Q: What surface of the target does this binder cover?

A: The target is bacterial dihydrofolate reductase, and the binder, a nanobody, sits across one face of a helix and the loops beside it. The helix offers nonpolar side chains, while the loops offer acidic ones and exposed backbone. All structures and binding effects here are computed predictions, not measurements.

Q: The target sequence is: MIIISAMSEDRVIGSQNGMPWNVPAEYQQYLDFVAGQTVIMGRKTYEIFGKDVAPETSLIVVSRSTELDDIPVAKSFDEAIAMAKALGKEIFIAGGSSIYEQAFDVADQMYLSTIHGEYRGDAYFPAFDTDQWQVVETREQPQFTFRRWKRKAGSR

The starting nanobody, numbered sequentially rather than by an antibody scheme, is: DVQLVESGGGLVQPGGSLRLSCAASGFTLNSYMMGWFRQAPGKEREFIGAIFPGIDITYYAVSEKGRFTISRDNSKNTLYLQMNSLRPEDTAVYYCAAQRGGPNLGRSESYNYWGQGTLVTVSS

Modelled complex:
């Protein structure tokens, strides 16, 4: 299971109804990673970003109150994980903040982009213990830095 | 040579119950996302619900929750739709369908294999 996120240096992931930056190359990287795989996201994240994924991408939305006709809605994060595992594809966890918080207990990898510059927002990627995680790949880009993280052995 | 064959349709009175079956051959039903759809005369095909591969988790269209139940019997490689409290507006051809990956449960375009359908008529 892979956490996937883009954030500012101060861990901003959103501002009201979207991202406070416009970095199409990073957004396309996200779409390419999740294409044909399974994505778990919260209701607000789905409302903002859910329509942009490829048709072959499986979406599972976590919400206690929302119902959708075309998209499975899990009533808890644990139910969403059970649904995602049954599909047998790679599982990406795409936020928002409360979903990321729960994902730290189960994820083995993180695909994190740091967007260059300063941004203000109202949603944040949770702080995490960097001693439990190691960077195994870094890709520098003009507007963002991509890092692949793996959980250290024995840190779970 | 994957095949899905629906059965159990027929005429039923309002308020009645009916169980539809979908027999699968050429694949193991439990390894696929299995769905039920229906198409009423003059309407588009409509999603009813689906069951996840390998686990007993079901998902229903909002309009159909509470009256319809999807189940499967892996020993018979058969999917079921139990329909209760039937109404005249439930009159339709009912289809079972299968997809390998399980995306977009309510979209007929995501399903690779389809049965030929079984007619359910709800009338006095």
């Amino acid at each position: 299971m892979i956490i996937i996120s883009a954030m500012s240096e101060d861990r901003v992931i959103g501002s009201q109804n979207g991202m406070p930056w416009n970095v199409p190359a990073e957004y396309q990287q996200y779409l390419d990673f999740v294409a044909g795989q399974t994505v778990i996201m919260g209701r607000k994240t789905y409302e903002i970003f859910g329509k942009d994924v490829a048709p072959e991408t499986s979406l599972i939305v976590v919400s206690r109150s929302t119902e959708l006709d075309d998209i499975p809605v899990a009533k808890s994060f644990d139910e969403a994980i059970a649904m995602a595992k049954a599909l047998g594809k790679e599982i990406f966890i795409a936020g928002g903040s409360s979903i990321y918080e729960q994902a730290f207990d189960v994820a083995d990898q993180m695909y994190l982009s740091t967007i260059h510059g300063e941004y203000r927002g109202d949603a944040y990627f949770p702080a995490f213990d960097t001693d439990q995680w190691q960077v195994v790949e870094t890709r520098e880009q003009p507007q963002f830095t991509f890092r692949r993280w793996k959980r250290k052995a024995g840190s779970r | 040579d994957v095949q899905l064959v629906e059965s159990g349709g027929g005429l039923v009175q309002p308020g009645g119950s009916l169980r539809l079956s979908c027999a699968a051959s050429g694949f193991t039903l439990n390894s696929y996302m299995m769905g039920w759809f229906r198409q009423a005369p003059g309407k588009e095909r409509e999603f009813i619900g689906a069951i996840f591969p390998g686990i007993d988790i079901t998902y229903y269209a909002v309009s159909e929750k509470g009256r319809f139940t999807i189940s499967r019997d892996n020993s018979k490689n058969t999917l079921y739709l139990q329909m209760n409290s039937l109404r005249p507006e439930d009159t339709a051809v009912y289809y079972c369908a299968a997809q390998r990956g399980g995306p977009n449960l309510g979209r007929s375009e995501s399903y690779n294999y389809w049965g030929q359908g079984t007619l359910v008529t709800v009338s006095s």

How do they meet?

A: The binder's CDR2 covers target Pro72 and the helix residues Met83, Ala86 and Leu87. Its CDR3 reaches the target loops around Pro55 and Asp70. This design is our template until a variant improves on it.

Q: Binder Pro53 rests on target Ala86. Binder Tyr59 hydrogen-bonds to the backbone of target Leu68, Asp69 and Ile71 and lies against Pro72. Is P53V with Y59W a gain, a loss or neutral for binding?

A: A large predicted loss, with no reliable bound arrangement. Tryptophan lacks tyrosine's hydroxyl and valine lacks proline's backbone restraint, so either could be responsible.

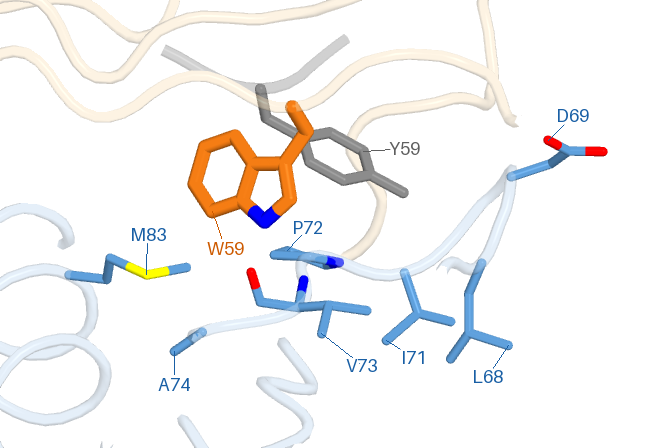
Y59W near target Leu68, Asp69, Ile71 and Pro72, with the old side chain gray, the new one orange and target residues blue. Here and below, any dashes link polar atoms that lie close in one sampled model; the description keeps to bonds found in a majority of the models.

Q: Binder Ile57 touches target Met83. Would I57S strengthen the grip?

A: No, predicted binding stays roughly where it was, and the template keeps isoleucine. Serine still touches Met83 and adds a hydrogen bond to target Glu79, while binder Tyr59 loses its bond to target Leu68. The gains and losses may cancel.

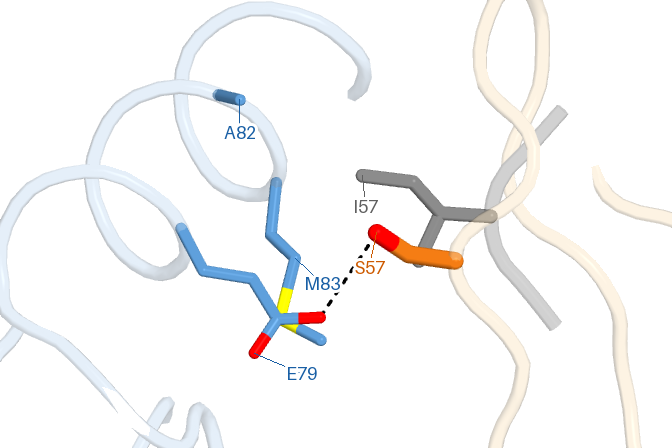
I57S beside target Glu79, Ala82 and Met83.

Q: Binder Phe52 nestles among target Pro72, Met83, Ala86 and Leu87. Suppose I claim that F52Q binds better than the template. Do you agree?

A: I disagree; it is predicted to bind far worse, and no convincing complex emerges. Polar glutamine is probably a poor substitute for a ring that covers a hydrophobic patch.

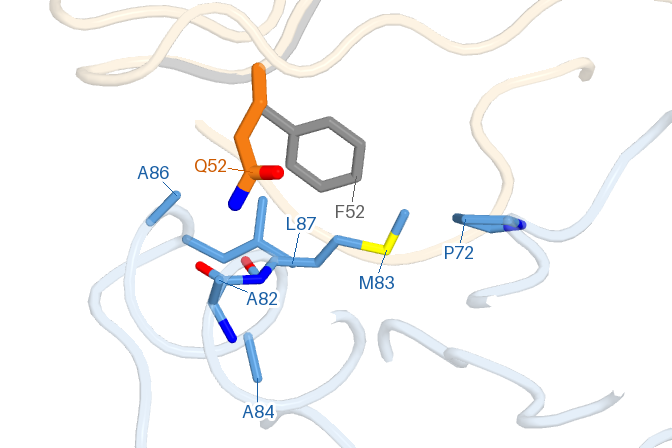
F52Q laid onto the template's pose, near target Pro72, Met83, Ala86 and Leu87.

Q: F52I changes that same ring, and G106K replaces a binder glycine that grazes target Asp69 and Asp70. Is the pair affinity-enhancing, reducing or neutral?

A: Strongly affinity-reducing in the prediction, leaving no dependable contacts to inspect. Isoleucine may not fill the ring's space, or lysine may not fit despite the nearby negative charges.

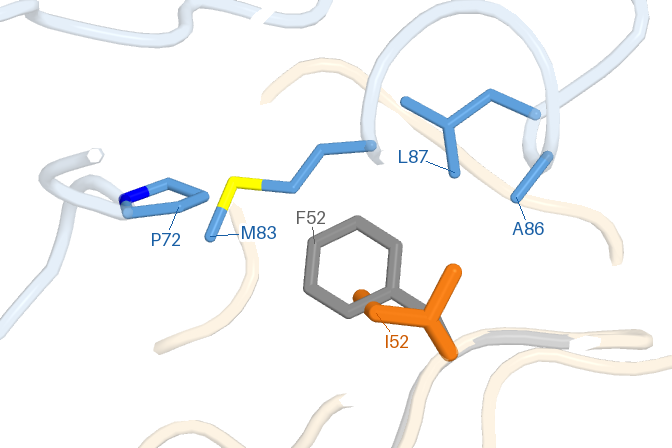
F52I laid onto the template's pose, among target Pro72, Met83, Ala86 and Leu87.

Q: How does F52K alone, facing the same nonpolar patch, affect the bound state?

A: The modelled bound state is greatly destabilised, and the binder has no clear placement. Burying a charge there is likely costly, on top of losing the ring.

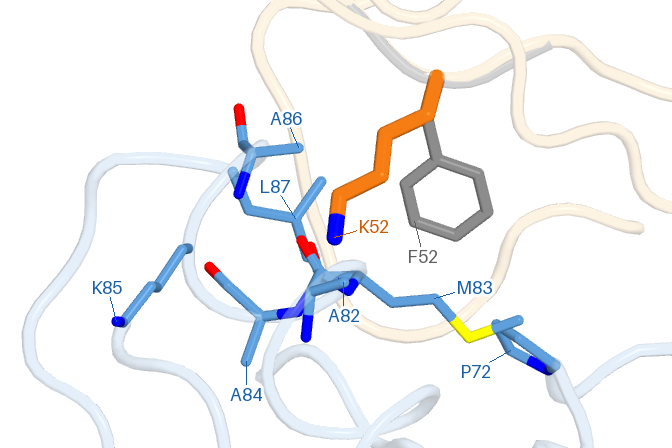
F52K superimposed on the template's pose, near target Pro72, Met83 and Leu87.

Q: Binder Gly101 brushes target Ser58, Leu87 and Lys89, while binder Gly106 lies by the two aspartates. Does G101W with G106R weaken or strengthen the association?

A: It is predicted to weaken it severely, with no trustworthy binding geometry. Glycine allows tight turns and close approaches, so a bulky replacement at either site could distort CDR3.

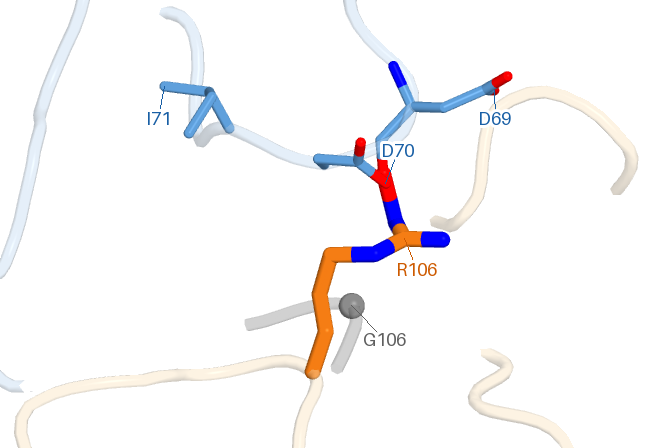
G106R beside target Asp69, Asp70 and Ile71.

Q: Binder Leu105 touches target Pro72 and makes a backbone-to-backbone hydrogen bond with Asp70. How would you label L105P plus the neighbouring G106E: gain, loss or neutral?

A: A large computed loss, without a settled pose. Proline has no backbone NH to donate, and glutamate would bring negative charge toward the target's aspartates. Either could hurt.

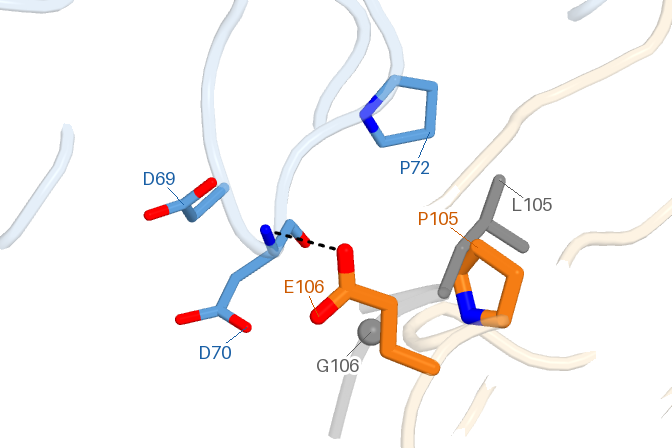
G106E and L105P near target Asp69, Asp70 and Pro72.

Q: Binder Ser110 has no steady contact with the target. Would S110Y tighten the hold?

A: Yes, it is predicted to strengthen binding, and this variant becomes the template. Tyr110 only grazes target Pro55. Elsewhere, binder Phe47 and Tyr59 gain contact with target Asp70, and binder Ile57 with target Glu79, though Tyr59 loses hydrogen bonds to the target backbone. The benefit may be indirect; the contacts don't clearly explain it.

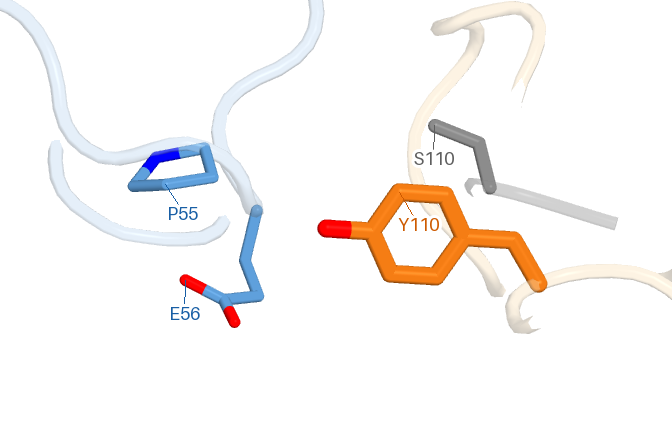
S110Y near target Pro55 and Glu56.

Q: In this template, binder Pro103 rests on target Glu56, and binder Leu105 only skims target Pro55 and Asp70. P103V with L105F makes a better binder: agree or disagree?

A: Disagree; it is expected to bind far worse. The binder shifts, putting Val103 against target Thr57 and Ser58, and Phe105 along target Asp69 through Pro72, with a backbone bond to Asp70. Binder Pro53 and Ile55 both lose target Ala86. Accommodating the ring may compromise the fit elsewhere, but neither mutation is isolated.

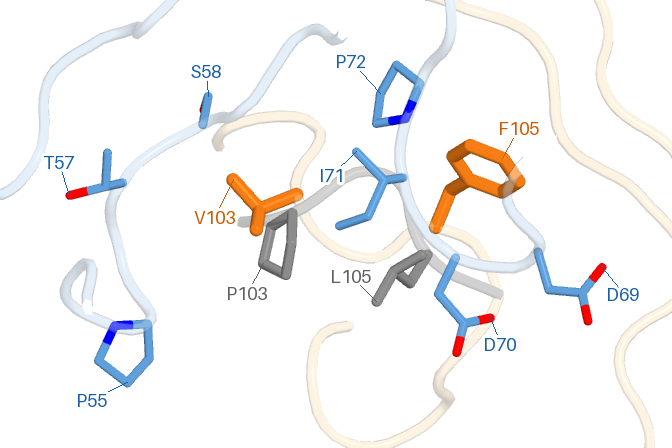
P103V and L105F near target Thr57, Ser58, Asp70 and Pro72, with the old binder laid onto the new pose.

Q: Binder Tyr59 now lies against target Asp70, Ile71 and Pro72, and binder Gly106 just reaches Asp70. How would you categorise Y59V with G106N for affinity?

A: As affinity-reducing, by prediction. Asn106 bonds to the backbone of target Asp69 and contacts Asp70, but Val59 merely brushes target Met83. Losing the tyrosine's coverage of the loop plausibly outweighs what asparagine adds.

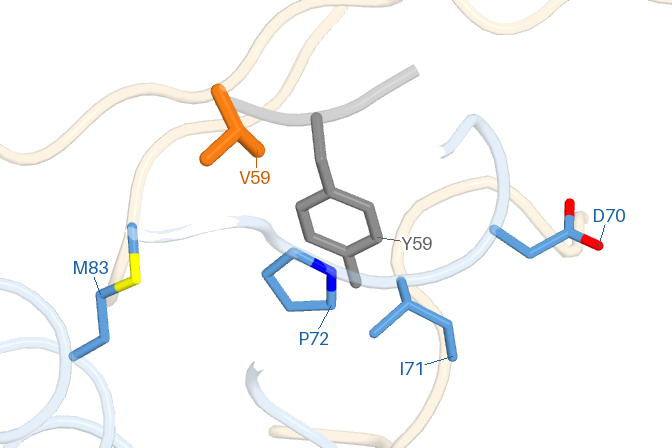
Y59V with target Asp70, Ile71, Pro72 and Met83.

Q: The backbone of binder Gly102 hydrogen-bonds to target Lys89. What does G102E do to the bound state?

A: Its predicted stability is essentially unaltered, so glycine stays. Glutamate lies against Lys89 without forming a salt bridge, and binder Pro103 takes over the backbone bond. Binder Tyr59 loses contact with target Asp70 and Ile71, so this looks like an even trade.

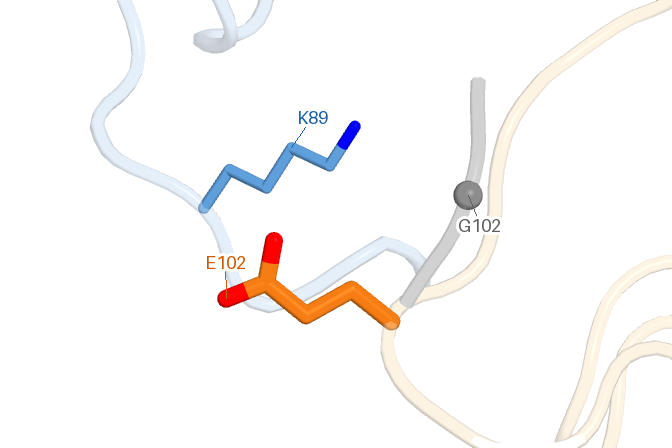
G102E beside target Lys89, with the old binder laid onto the new pose.

Q: Binder Gly106 and Tyr110 lightly touch target Asp70 and Pro55, respectively. Does G106M with Y110I strengthen or weaken the association?

A: It weakens the computed association sharply, and the binder's position becomes uncertain. The variant gives up a helpful tyrosine and may also crowd the target's acidic loop with methionine.

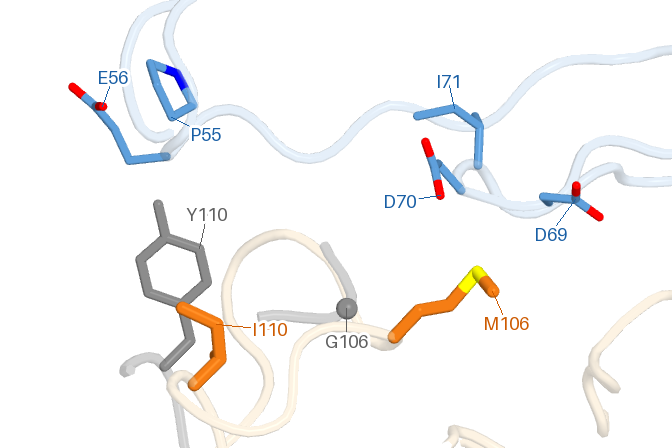
G106M and Y110I near target Pro55, Glu56, Asp69 and Asp70.

Q: P53W replaces the binder proline on target Ala86, and L105Y the leucine skimming target Pro55 and Asp70. Gain, loss or neutral?

A: A large predicted loss, with no credible docked structure. Both mutations add aromatic bulk, which may exceed the room at one or both sites.

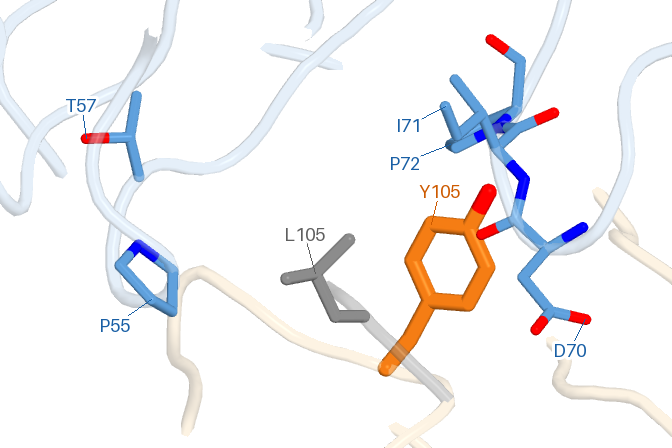
L105Y laid onto the template's pose, near target Pro55, Asp70 and Pro72.

Q: Binder Pro103 touches target Glu56. Binder Asn104 contacts target Ser58 and Pro72, hydrogen-bonding to Ser58 and the backbone of Leu59. Would P103V with N104I strengthen the grip?

A: Yes, predicted binding is far stronger, and this becomes the template. The pose shifts, seating Val103 against target Ser58, Pro72 and Leu87, while Ile104 only grazes target Asp70 and Ile71. Binder Phe52, Pro53 and Ile55 gain target Ile60, Leu87 and Ala82, respectively. Better nonpolar packing probably repays the lost hydrogen bonds. Since P103V fares badly alongside L105F, valine alone cannot take the credit.

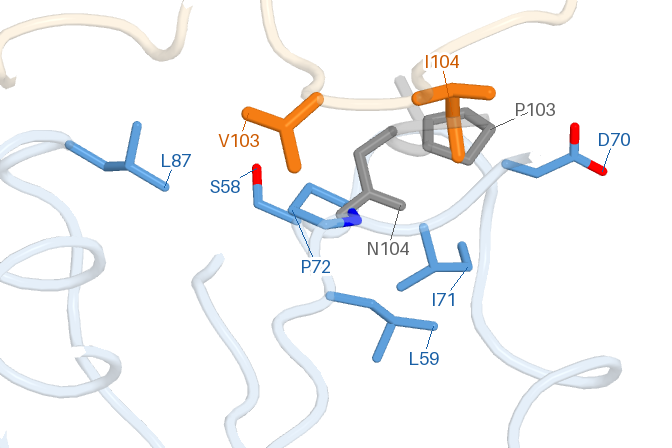
P103V and N104I near target Ser58, Asp70, Pro72 and Leu87, with the old binder laid onto the new pose.

Q: Binder Phe52 now sits among target Ile60, Pro72, Met83 and Leu87, and binder Arg107 leans on target Asp70. Would you agree that F52Y with R107K binds better?

A: No; it is predicted to bind far worse, even though Lys107 forms a salt bridge with Asp70. Tyr52 loses Ile60 but keeps its other partners. Its hydroxyl may be unwelcome in this nonpolar site, although losing arginine could also matter.

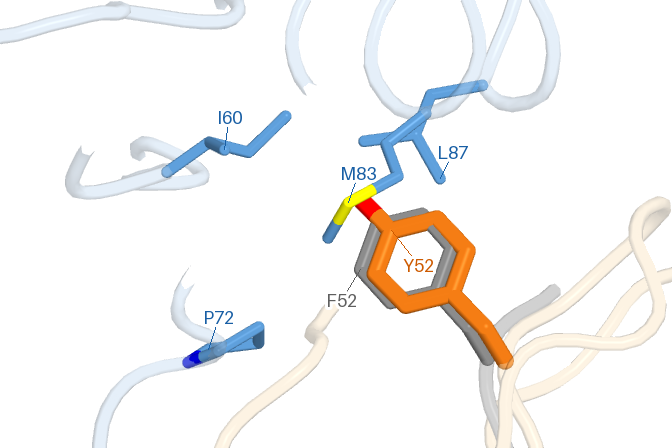
F52Y among target Ile60, Pro72, Met83 and Leu87.

Q: Binder Ile55 touches target Ala82, Met83 and Ala86, next to the patch under Phe52. Which affinity category fits F52V with I55M?

A: Affinity-reducing, by a wide predicted margin, with no well-defined complex. Valine is probably too short to replace the ring, and methionine's contribution cannot be separated out.

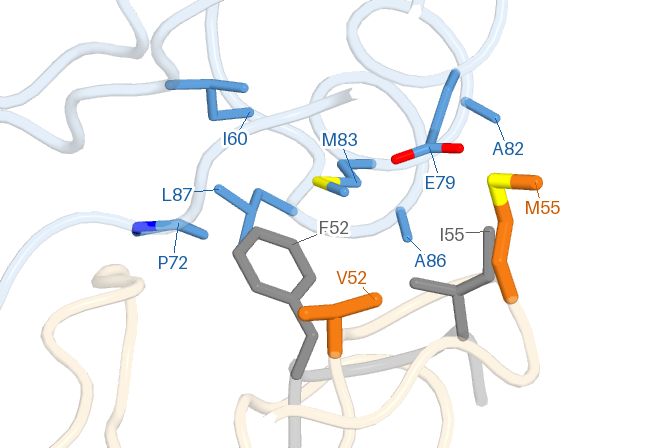
I55M and F52V near target Ile60, Pro72, Ala82, Met83 and Leu87.

Q: Binder Leu105 now runs along target Asp69 through Pro72, backbone-bonded to Asp70. How would you characterise the bound state with L105F plus F52I at the nonpolar patch?

A: Heavily destabilised in the prediction, with no reliable pose. Both sites remain hydrophobic, which suggests that shape matters too. Each mutation also appears in another losing pair, though never alone.

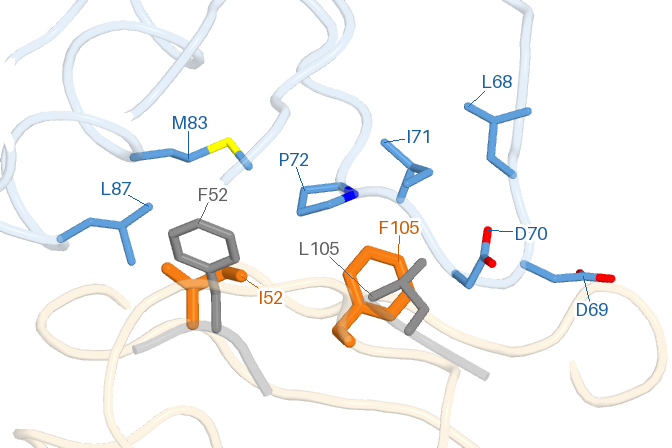
L105F and F52I near target Asp70, Pro72, Met83 and Leu87.

Q: Which design comes out best overall?

A: The one carrying P103V, N104I and S110Y. It is predicted to bind far better than the start, with moderate confidence in its interface.

Its sequence is: DVQLVESGGGLVQPGGSLRLSCAASGFTLNSYMMGWFRQAPGKEREFIGAIFPGIDITYYAVSEKGRFTISRDNSKNTLYLQMNSLRPEDTAVYYCAAQRGGVILGRSEYYNYWGQGTLVTVSS

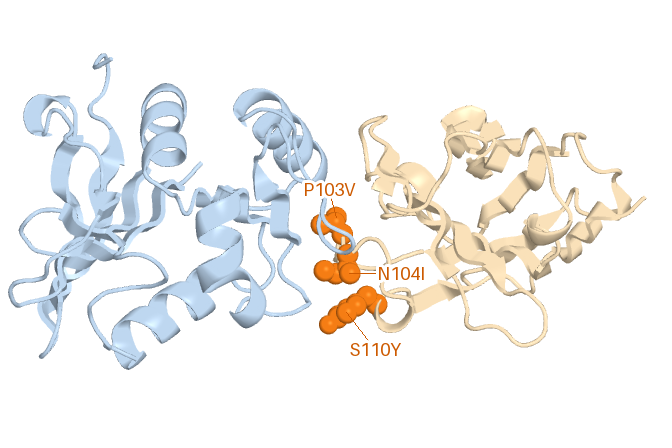
The final complex, with the target pale blue, the binder pale orange and side chains that differ from the start as orange spheres.

Q: What does this target want from a binder?

A: The predictions favor a closely fitted nonpolar centre. Binder Phe52 covers target Ile60, Pro72, Met83 and Leu87, and every variant replacing it fares far worse. Binder Pro53, Ile55 and Ile57 line the helix, with serine tolerated at 57, while Tyr59 lies on target Pro72 and bonds to the backbone of Val73.

In CDR3, they favor Val103 and Ile104 together, Leu105 along the acidic loop, and tyrosine at 110 by target Pro55. Backbone hydrogen bonds link binder Gly101 to target Lys89 and binder Leu105 to target Asp70, which binder Arg107 also touches.

They argue against polar or charged residues at binder position 52. They also discourage replacing Pro53, Tyr59, Leu105 or Gly106, though that evidence comes only from paired mutations. An added hydrogen bond or salt bridge is no assurance of better predicted binding, especially if nonpolar packing is lost.